Mutating a nanobody against a bacterial PIN family protein

The target is a putative toxin-antitoxin system toxin component of the PIN family, from bacteria.

Target sequence: MRVMLDTNVLISMALFPNPQVLRIMEVVTWKYDLVISTYVIDEFREVVARKFPGYLSSVDRFLARLDYESAVMPLHIPENLYQIRDPNDYPILYAATHSNVDIFVTGDKDFADVRLTYPEILTPAEFLERYADGKSIVE

Starting nanobody, numbered sequentially rather than by an antibody scheme: EVQLVESGGGLVQAGGSLRLFCAASGFTFSDYSFAWLRQAPGKRREWVALISIPDITYYADSVKDRFTISRDNAKNTVSLQMNSLKPEDTAIYFCARIDLDGSVLWGQGTQVTVSS

Predicted structure:
């Protein structure tokens, strides 16, 4: 089962882990296949360069060590496939629907209005409720 | 070789203080978040404190205001200052490096025993 994360979840994994994020890291990497689109990688690096500039080299080493599949996305995508408020999120949704992933994990409210049967669009809490089976190795 | 080595555990009276240390080697220390966890006899391992790469800290409610996690990137050490110790703080304390692939590098642990 292939799981895609949005940019904010990835930032939390890299720089600001908390107990919920640590559970997501454990479930995704132990039980499933992590997929990250080139759009998310680009946005992740841009946000770090802007908000946390001292940590860009740390982020590059993080991505080099993380076990994931990079979903290579086109530079030009069809317009009007999805209705979404933030135009910056449109490429992210395109990647989620065109990377053959089963689950897209996001806490972003802009994705709440998107009605898809595939992939499942879940919050971090919903993802853990449905797919975190068994005990945490931390517990 | 990648290692975490805890020290500073021991026997201490209730109300006392103890400082744990975690010496890290074999990796770029400043690239990682670290945590302290503990496991009391017959209980599951629980989070105690976490320090992120930009030094944002998180504490379990049971230790908040009594324990302080810190890191020293120059010495490659993580510390846990434990004040106002209680018998329920008795546990094996583990230093952990948080890896982004879901793995956690554990130290061997250090025993803390708080007598009443």
């Amino acid at each position: 089962m292939r799981v895609m994360l949005d940019t904010n979840v990835l930032i939390s994994m890299a720089l600001f882990p908390n107990p919920q994020v640590l559970r997501i890291m454990e479930v995704v990497t132990w039980k499933y296949d992590l997929v990250i689109s080139t759009y998310v990688i680009d946005e992740f690096r841009e946000v770090v360069a802007r908000k946390f500039p001292g940590y860009l080299s740390s982020v590059d080493r993080f991505l080099a060590r993380l076990d994931y599949e990079s979903a290579v996305m086109p530079l030009h995508i069809p317009e009007n496939l999805y209705q979404i408020r933030d135009p910056n999120d449109y490429p992210i949704l395109y990647a989620a629907t065109h990377s053959n992933v089963d689950i897209f994990v996001t806490g972003d409210k802009d994705f709440a209005d998107v009605r898809l049967t595939y992939p499942e669009i879940l919050t971090p809490a919903e993802f853990l409720e449905r797919y975190a089976d068994g005990k945490s190795i931390v517990e | 070789e990648v290692q975490l080595v805890e020290s500073g555990g021991g026997l201490v009276q209730a109300g006392g203080s103890l400082r744990l240390f975690c010496a890290a080697s074999g990796f770029t220390f400043s690239d990682y978040s670290f945590a302290w966890l503990r496991q009391a006899p017959g209980k599951r391992r629980e989070w105690v404190a976490l320090i992120s790469i930009p030094d944002i800290t998180y504490y379990a409610d049971s230790v908040k205001d009594r324990f302080t996690i810190s890191r020293d990137n120059a010495k490659n050490t993580v510390s846990l200052q434990m004040n106002s110790l209680k018998p329920e703080d008795t546990a094996i304390y583990f230093c952990a490096r948080i890896d982004l692939d879901g793995s956690v590098l554990w130290g061997q642990g250090t025993q803390v025993t708080v007598s009443s």

All structures and binding outcomes here are computed, and none has been checked by experiment.

1. Judged against the starting design, the S33H, P54I, L100V variant's predicted hold on the target is far firmer. In CDR1, S33 only grazed target P17, whereas histidine hydrogen-bonds to the target's M13 backbone and lies against A14, P17 and F62. In CDR2, I54 keeps target Y55 and trades F16 for L15 and F52. In CDR3, V100 keeps target F62 and adds R65 and L66. Fuller coverage of this largely nonpolar surface probably helps, though no single mutation can be credited. All three are kept.

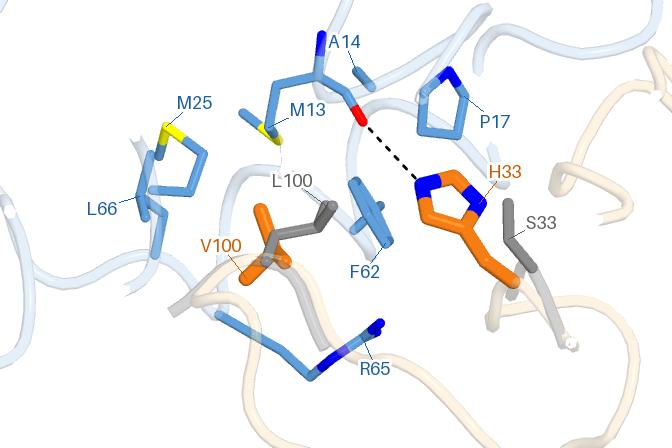
L100V and S33H near target M13, A14, P17, F62, R65 and L66, with old side chains gray, new ones orange and target residues blue. Here and below, any dashes link polar atoms that lie close in one sampled model; the text follows the consensus of the predictions, so the two can differ.

2. D31N with H33D leaves the predicted hold, versus the best design so far, about as it was. In CDR1, N31 replaces a salt bridge to target R61 with a hydrogen bond. D33 loses the histidine's contacts, merely brushing target P17, while binder Y32 regains a hydrogen bond to target R65. The contacts do not explain why these losses cost so little. Neither mutation is kept.

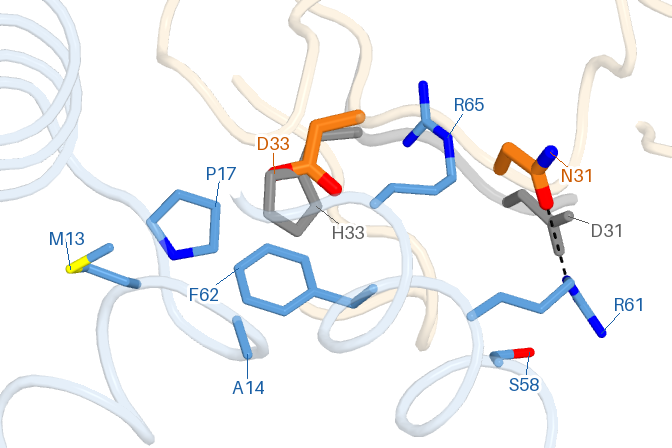
D31N and H33D near target M13, P17, R61 and R65.

3. As for Y32I with S103R, the binder is predicted to bind about as well as before. The smaller I32 in CDR1 largely gives up the tyrosine's contact with target R65, while the long R103 in CDR3 settles against target W30, which serine hardly reached. Loss and gain may cancel, and the variant is set aside.

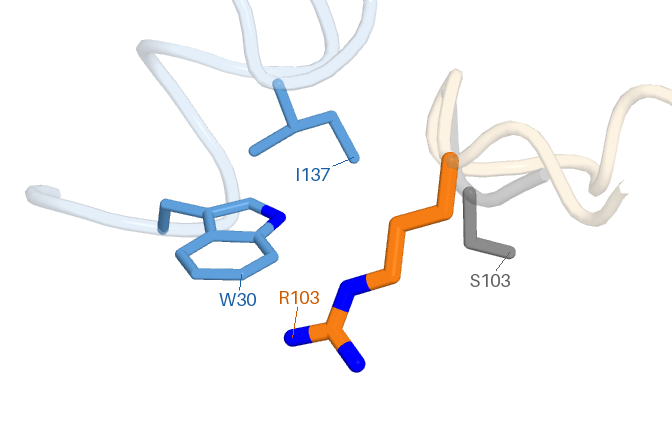
S103R near target W30 and I137.

4. As far as predicted binding goes, Y58W with G102L is beneficial. In CDR2, W58 covers target N18 and P19 as tyrosine did, but with a broader ring. In CDR3, glycine made only glancing contacts, whereas L102 rests on target L22 and E26, and binder I98 lets go of that L22. Either larger side chain could help by burying more surface. Both are carried forward.

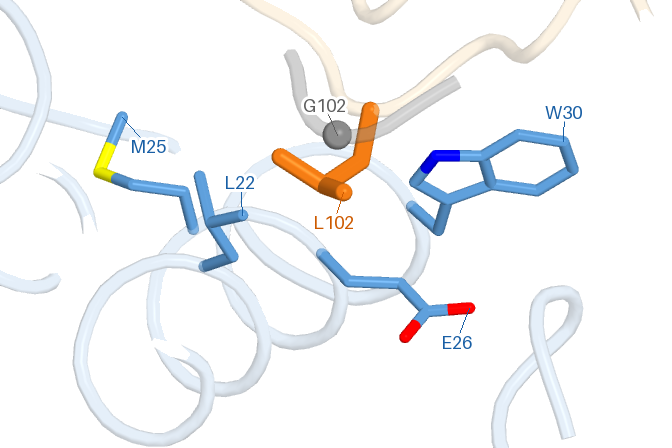
G102L near target L22, M25, E26 and W30.

5. Introduced into this binder, Y32T, I98Y and D99L are a setback for predicted binding. The short T32 loses contact with target R65, and L99 in CDR3 cannot form the aspartate's salt bridge to it. Y98 reaches target L22, but binder D31 also loses its backbone hydrogen bond to target R65. Releasing this arginine from several sides plausibly outweighs the new packing. The variant is dropped.

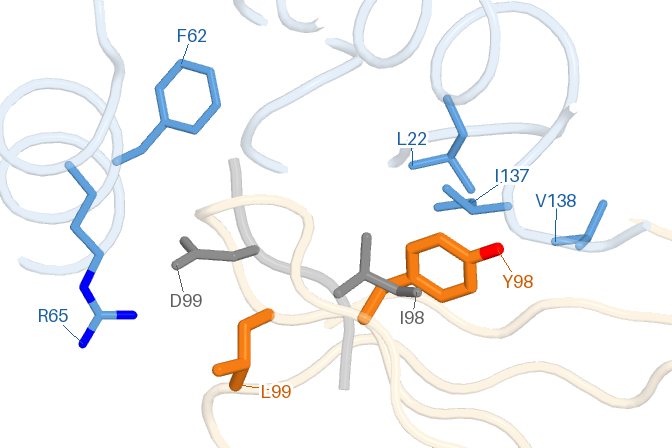
I98Y and D99L near target L22, F62 and R65.

6. Judged against the best design so far, the I56S, D99E, L102G variant's modelled hold is firmer. S56 in CDR2 still touches target F16. E99 loses the salt bridge to target R65, and the restored G102 gives up close packing on target L22 and E26. Elsewhere, binder D31 gains a hydrogen bond to target S58, and binder H33 one to the target's A14 backbone. The mutated sites do not explain the gain, which may come from the loops settling differently. All three are kept.

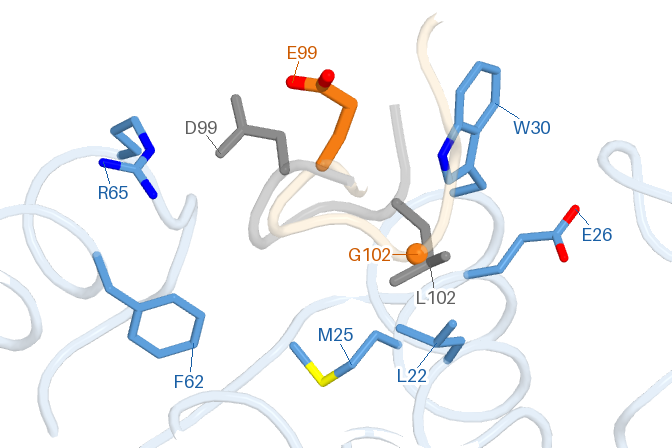
L102G and D99E near target L22, E26 and R65.

7. D31Q with H33W leaves the predicted hold far looser than in the best design so far. Neutral Q31 loses the salt bridge to target R61 and the hydrogen bond to target S58, bonding to target R65 through its backbone instead. W33 spreads over the target's M13, A14, P17, M25 and F62, but loses the M13 hydrogen bond. Binder L50 comes off target P17 and P19, suggesting that the bulky ring shifts the fit. Both mutations are discarded.

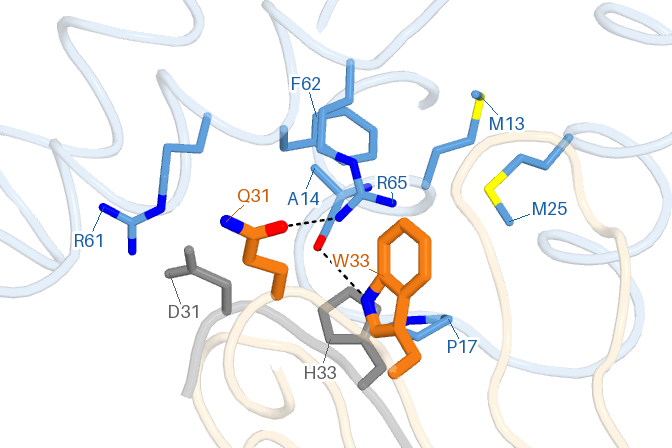
H33W and D31Q near target M13, A14, P17, M25, R61 and R65.

8. As for Y32R, D101S and G102L, the binder ends up binding worse in the prediction. R32 puts a positive charge beside target R65. In CDR3, D101 hydrogen-bonded to the target's E26, T29 and W30, partly through its backbone, whereas S101 makes no lasting contact. L102 now leans on target W30. Charge repulsion and the lost anchor are both plausible causes, and the variant is not kept.

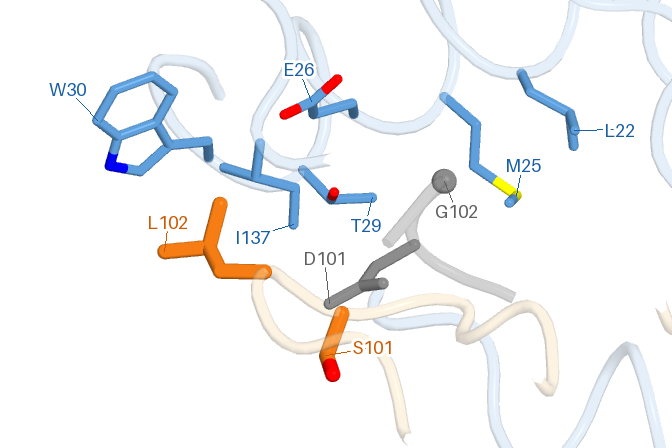
D101S and G102L near target E26, T29 and W30.

9. As far as modelled binding goes, the combination of D31G, S52L and V104T is detrimental. G31 retains only a backbone hydrogen bond to target R61. In CDR2, L52 adds contact with target F16 but loses the serine's hydrogen bond to the target's L15 backbone, and binder H33 loses both of its backbone partners. In CDR3, the more polar T104 slips away from target V138. New salt bridges from binder E99 to target R61 and R65 apparently cannot compensate, so the variant is dropped.

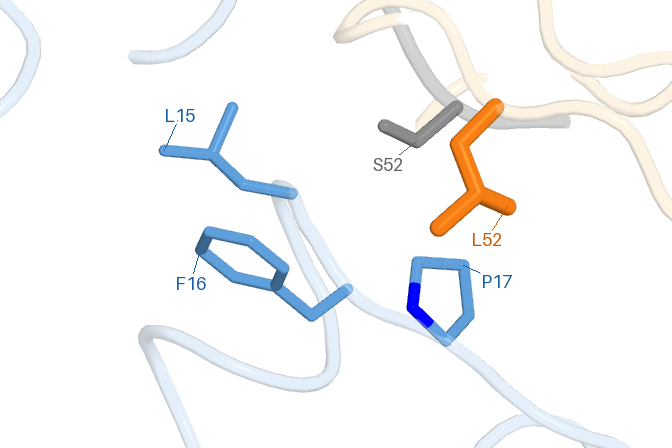
S52L near target L15, F16 and P17.

10. Introduced into this binder, H33N with W58Y is a neutral change for predicted binding. N33 reproduces the histidine's hydrogen bonds to the target's M13 and A14 backbone and its contact with P17, as suits another compact hydrogen-bond donor. Y58 covers target N18 and P19 just as tryptophan does. Both look like equivalent substitutions, and the best design so far stands.

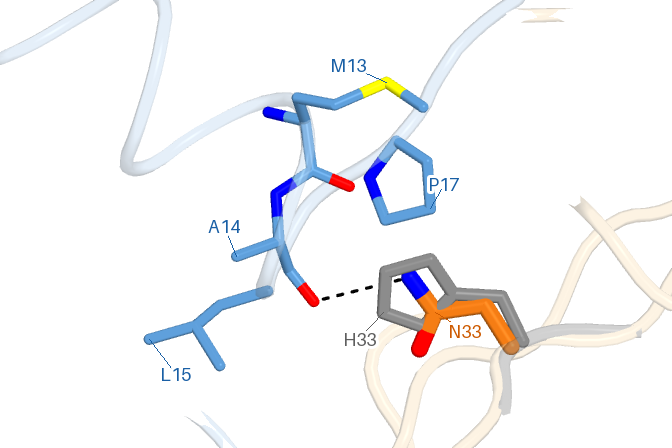
H33N near target M13, A14, L15 and P17.

11. Judged against the best design so far, the D31E, S52V, W58N variant's predicted hold is looser. E31 forms salt bridges with target R61 and R65 but loses the bond to target S58. V52 touches the target's L15, F16 and P17, yet has no hydroxyl to offer the L15 backbone. N58 scarcely reaches target N18 and P19. The extra salt bridge seems not to repay the lost hydrogen bonds and aromatic cover. None is kept.

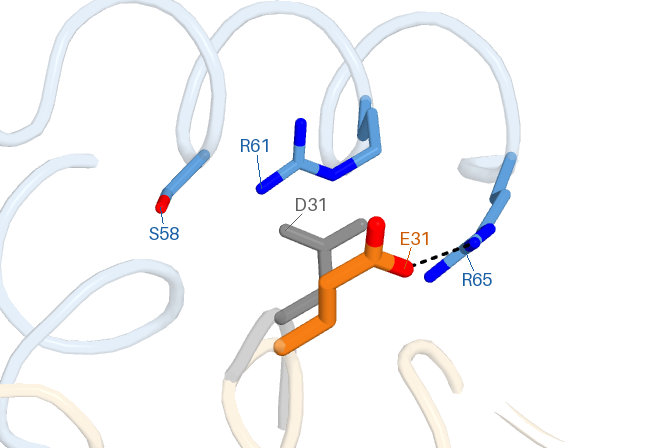
D31E near target S58, R61 and R65.

12. S52M, E99M and D101M leave the computed hold far looser than in the best design so far. M52 keeps target P17 but loses the bond to the target's L15 backbone. Position 99 makes little contact before or after. M101 abandons the target's E26, T29 and W30 and lies against D67 instead. Losing polar anchors in two loops at once probably explains the drop, and the variant is discarded.

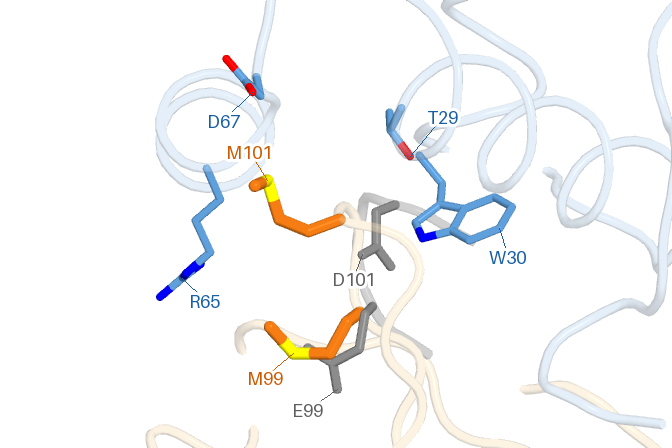
D101M and E99M near target T29, W30, R65 and D67.

13. As for L50K with S103N, the binder is predicted to bind far worse. In CDR2, L50 lay across the target's P17, N18 and P19, whereas K50 leaves them for target L22, bringing a charge to a mostly nonpolar patch with no salt bridge in return. N103 gains contact with target W30. The lysine is the likelier culprit, although it is not tested alone. Neither is kept.

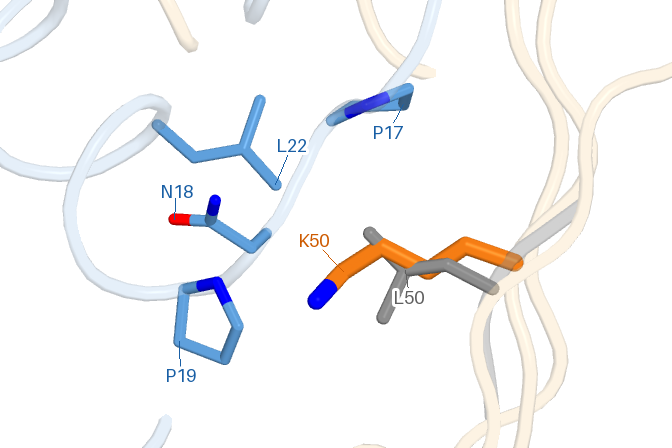
L50K near target P17, N18, P19 and L22.

14. As far as predicted binding goes, the set D31N, L50Y and S52N is highly detrimental. The complex cannot be modelled reliably, so the new contacts are unknown. The original residues held the target's S58 and R61 and its loop from L15 to P19. Since N31 was tolerated in variant 2, crowding of that loop by two larger side chains is a reasonable guess. The variant is dropped.

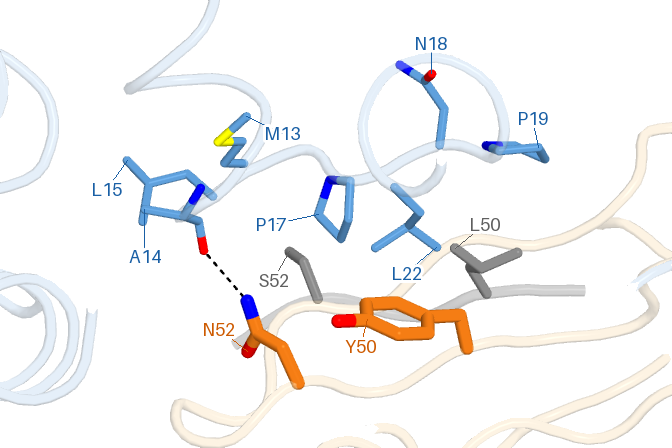
L50Y and S52N near target L15, P17, N18 and P19.

15. Introduced into this binder, Y32W, I53M and S56Y make little difference to predicted binding. W32 keeps target R65 and adds F62. In CDR2, M53 moves from the target's L15 and Y55 to its S58, V59 and F62, while Y56 touches target F16 as serine did. These sites appear to accept larger side chains without profiting from them, and the best design so far stays.

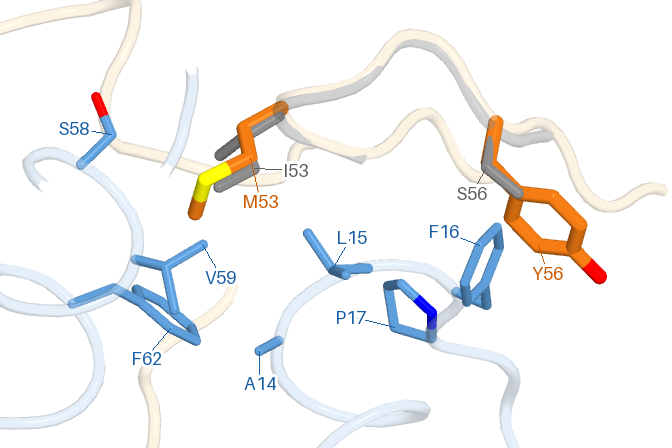
I53M and S56Y near target L15, F16, S58, V59 and F62.

16. Judged against the best design so far, the L50M, I54Y variant's predicted hold is neither firmer nor looser. M50 keeps target N18 and P19 and exchanges P17 for L22. Y54 meets the same target residues as isoleucine: L15, F16, F52 and Y55. Both preserve nonpolar packing, which probably explains the tolerance. Neither is adopted.

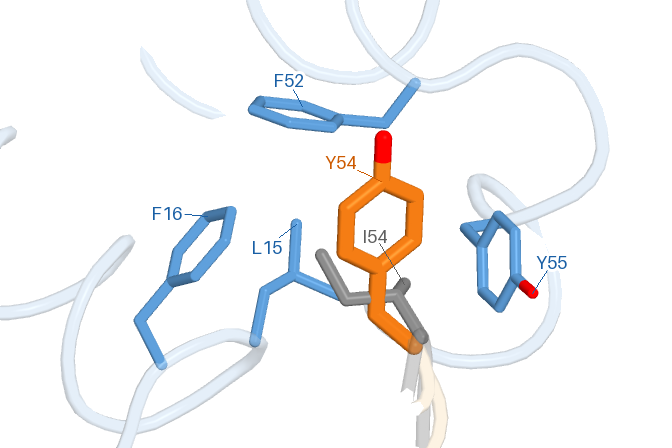
I54Y near target L15, F16, F52 and Y55.

The best design overall is variant 6, predicted to bind far better than the start. It carries S33H, P54I, I56S, Y58W, D99E and L100V, with position 102 back to glycine.

Final sequence: EVQLVESGGGLVQAGGSLRLFCAASGFTFSDYHFAWLRQAPGKRREWVALISIIDSTWYADSVKDRFTISRDNAKNTVSLQMNSLKPEDTAIYFCARIEVDGSVLWGQGTQVTVSS

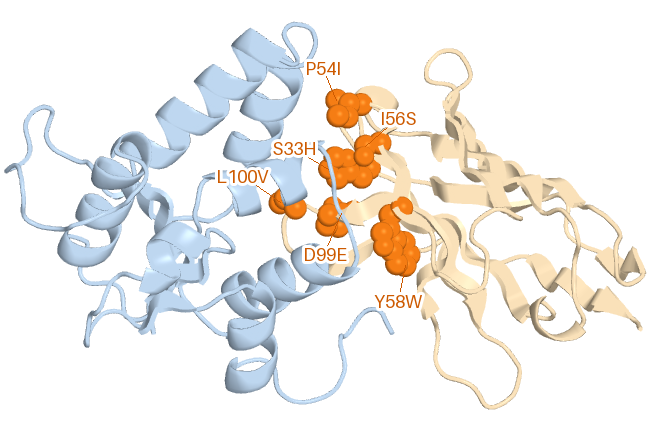
The final complex, with the target pale blue, the binder pale orange and side chains that differ from the start as orange spheres.

Because mutations always came in groups, preferences at single positions are inferences. The predictions favor a close fit to the target's loop from M13 to P19. That means a flexible nonpolar residue at binder position 50 (leucine or methionine), a small hydrogen-bonding serine at 52 and an aromatic ring at 58. Histidine or asparagine at 33 bonds to the target backbone, although a variant with aspartate there also held up.

They also favor hydrophobic cover: isoleucine or tyrosine at binder position 54 for the target's L15, F16, F52 and Y55, and valine at 100 for its F62, R65 and L66. Binder D31 suits target S58 and R61, and binder D101 anchors CDR3 on target E26, T29 and W30. Binder W47, V104 and W106 complete the interface around target V138, while position 56 accepts varied sizes.

Variants predicted to bind worse include those with lysine or tyrosine at binder position 50, anything larger than serine at 52, tryptophan at 33, arginine at 32 or a replacement for D101. Added bulk or extra salt bridges do not appear to make up for losing the hydrogen bonds that seat the loops.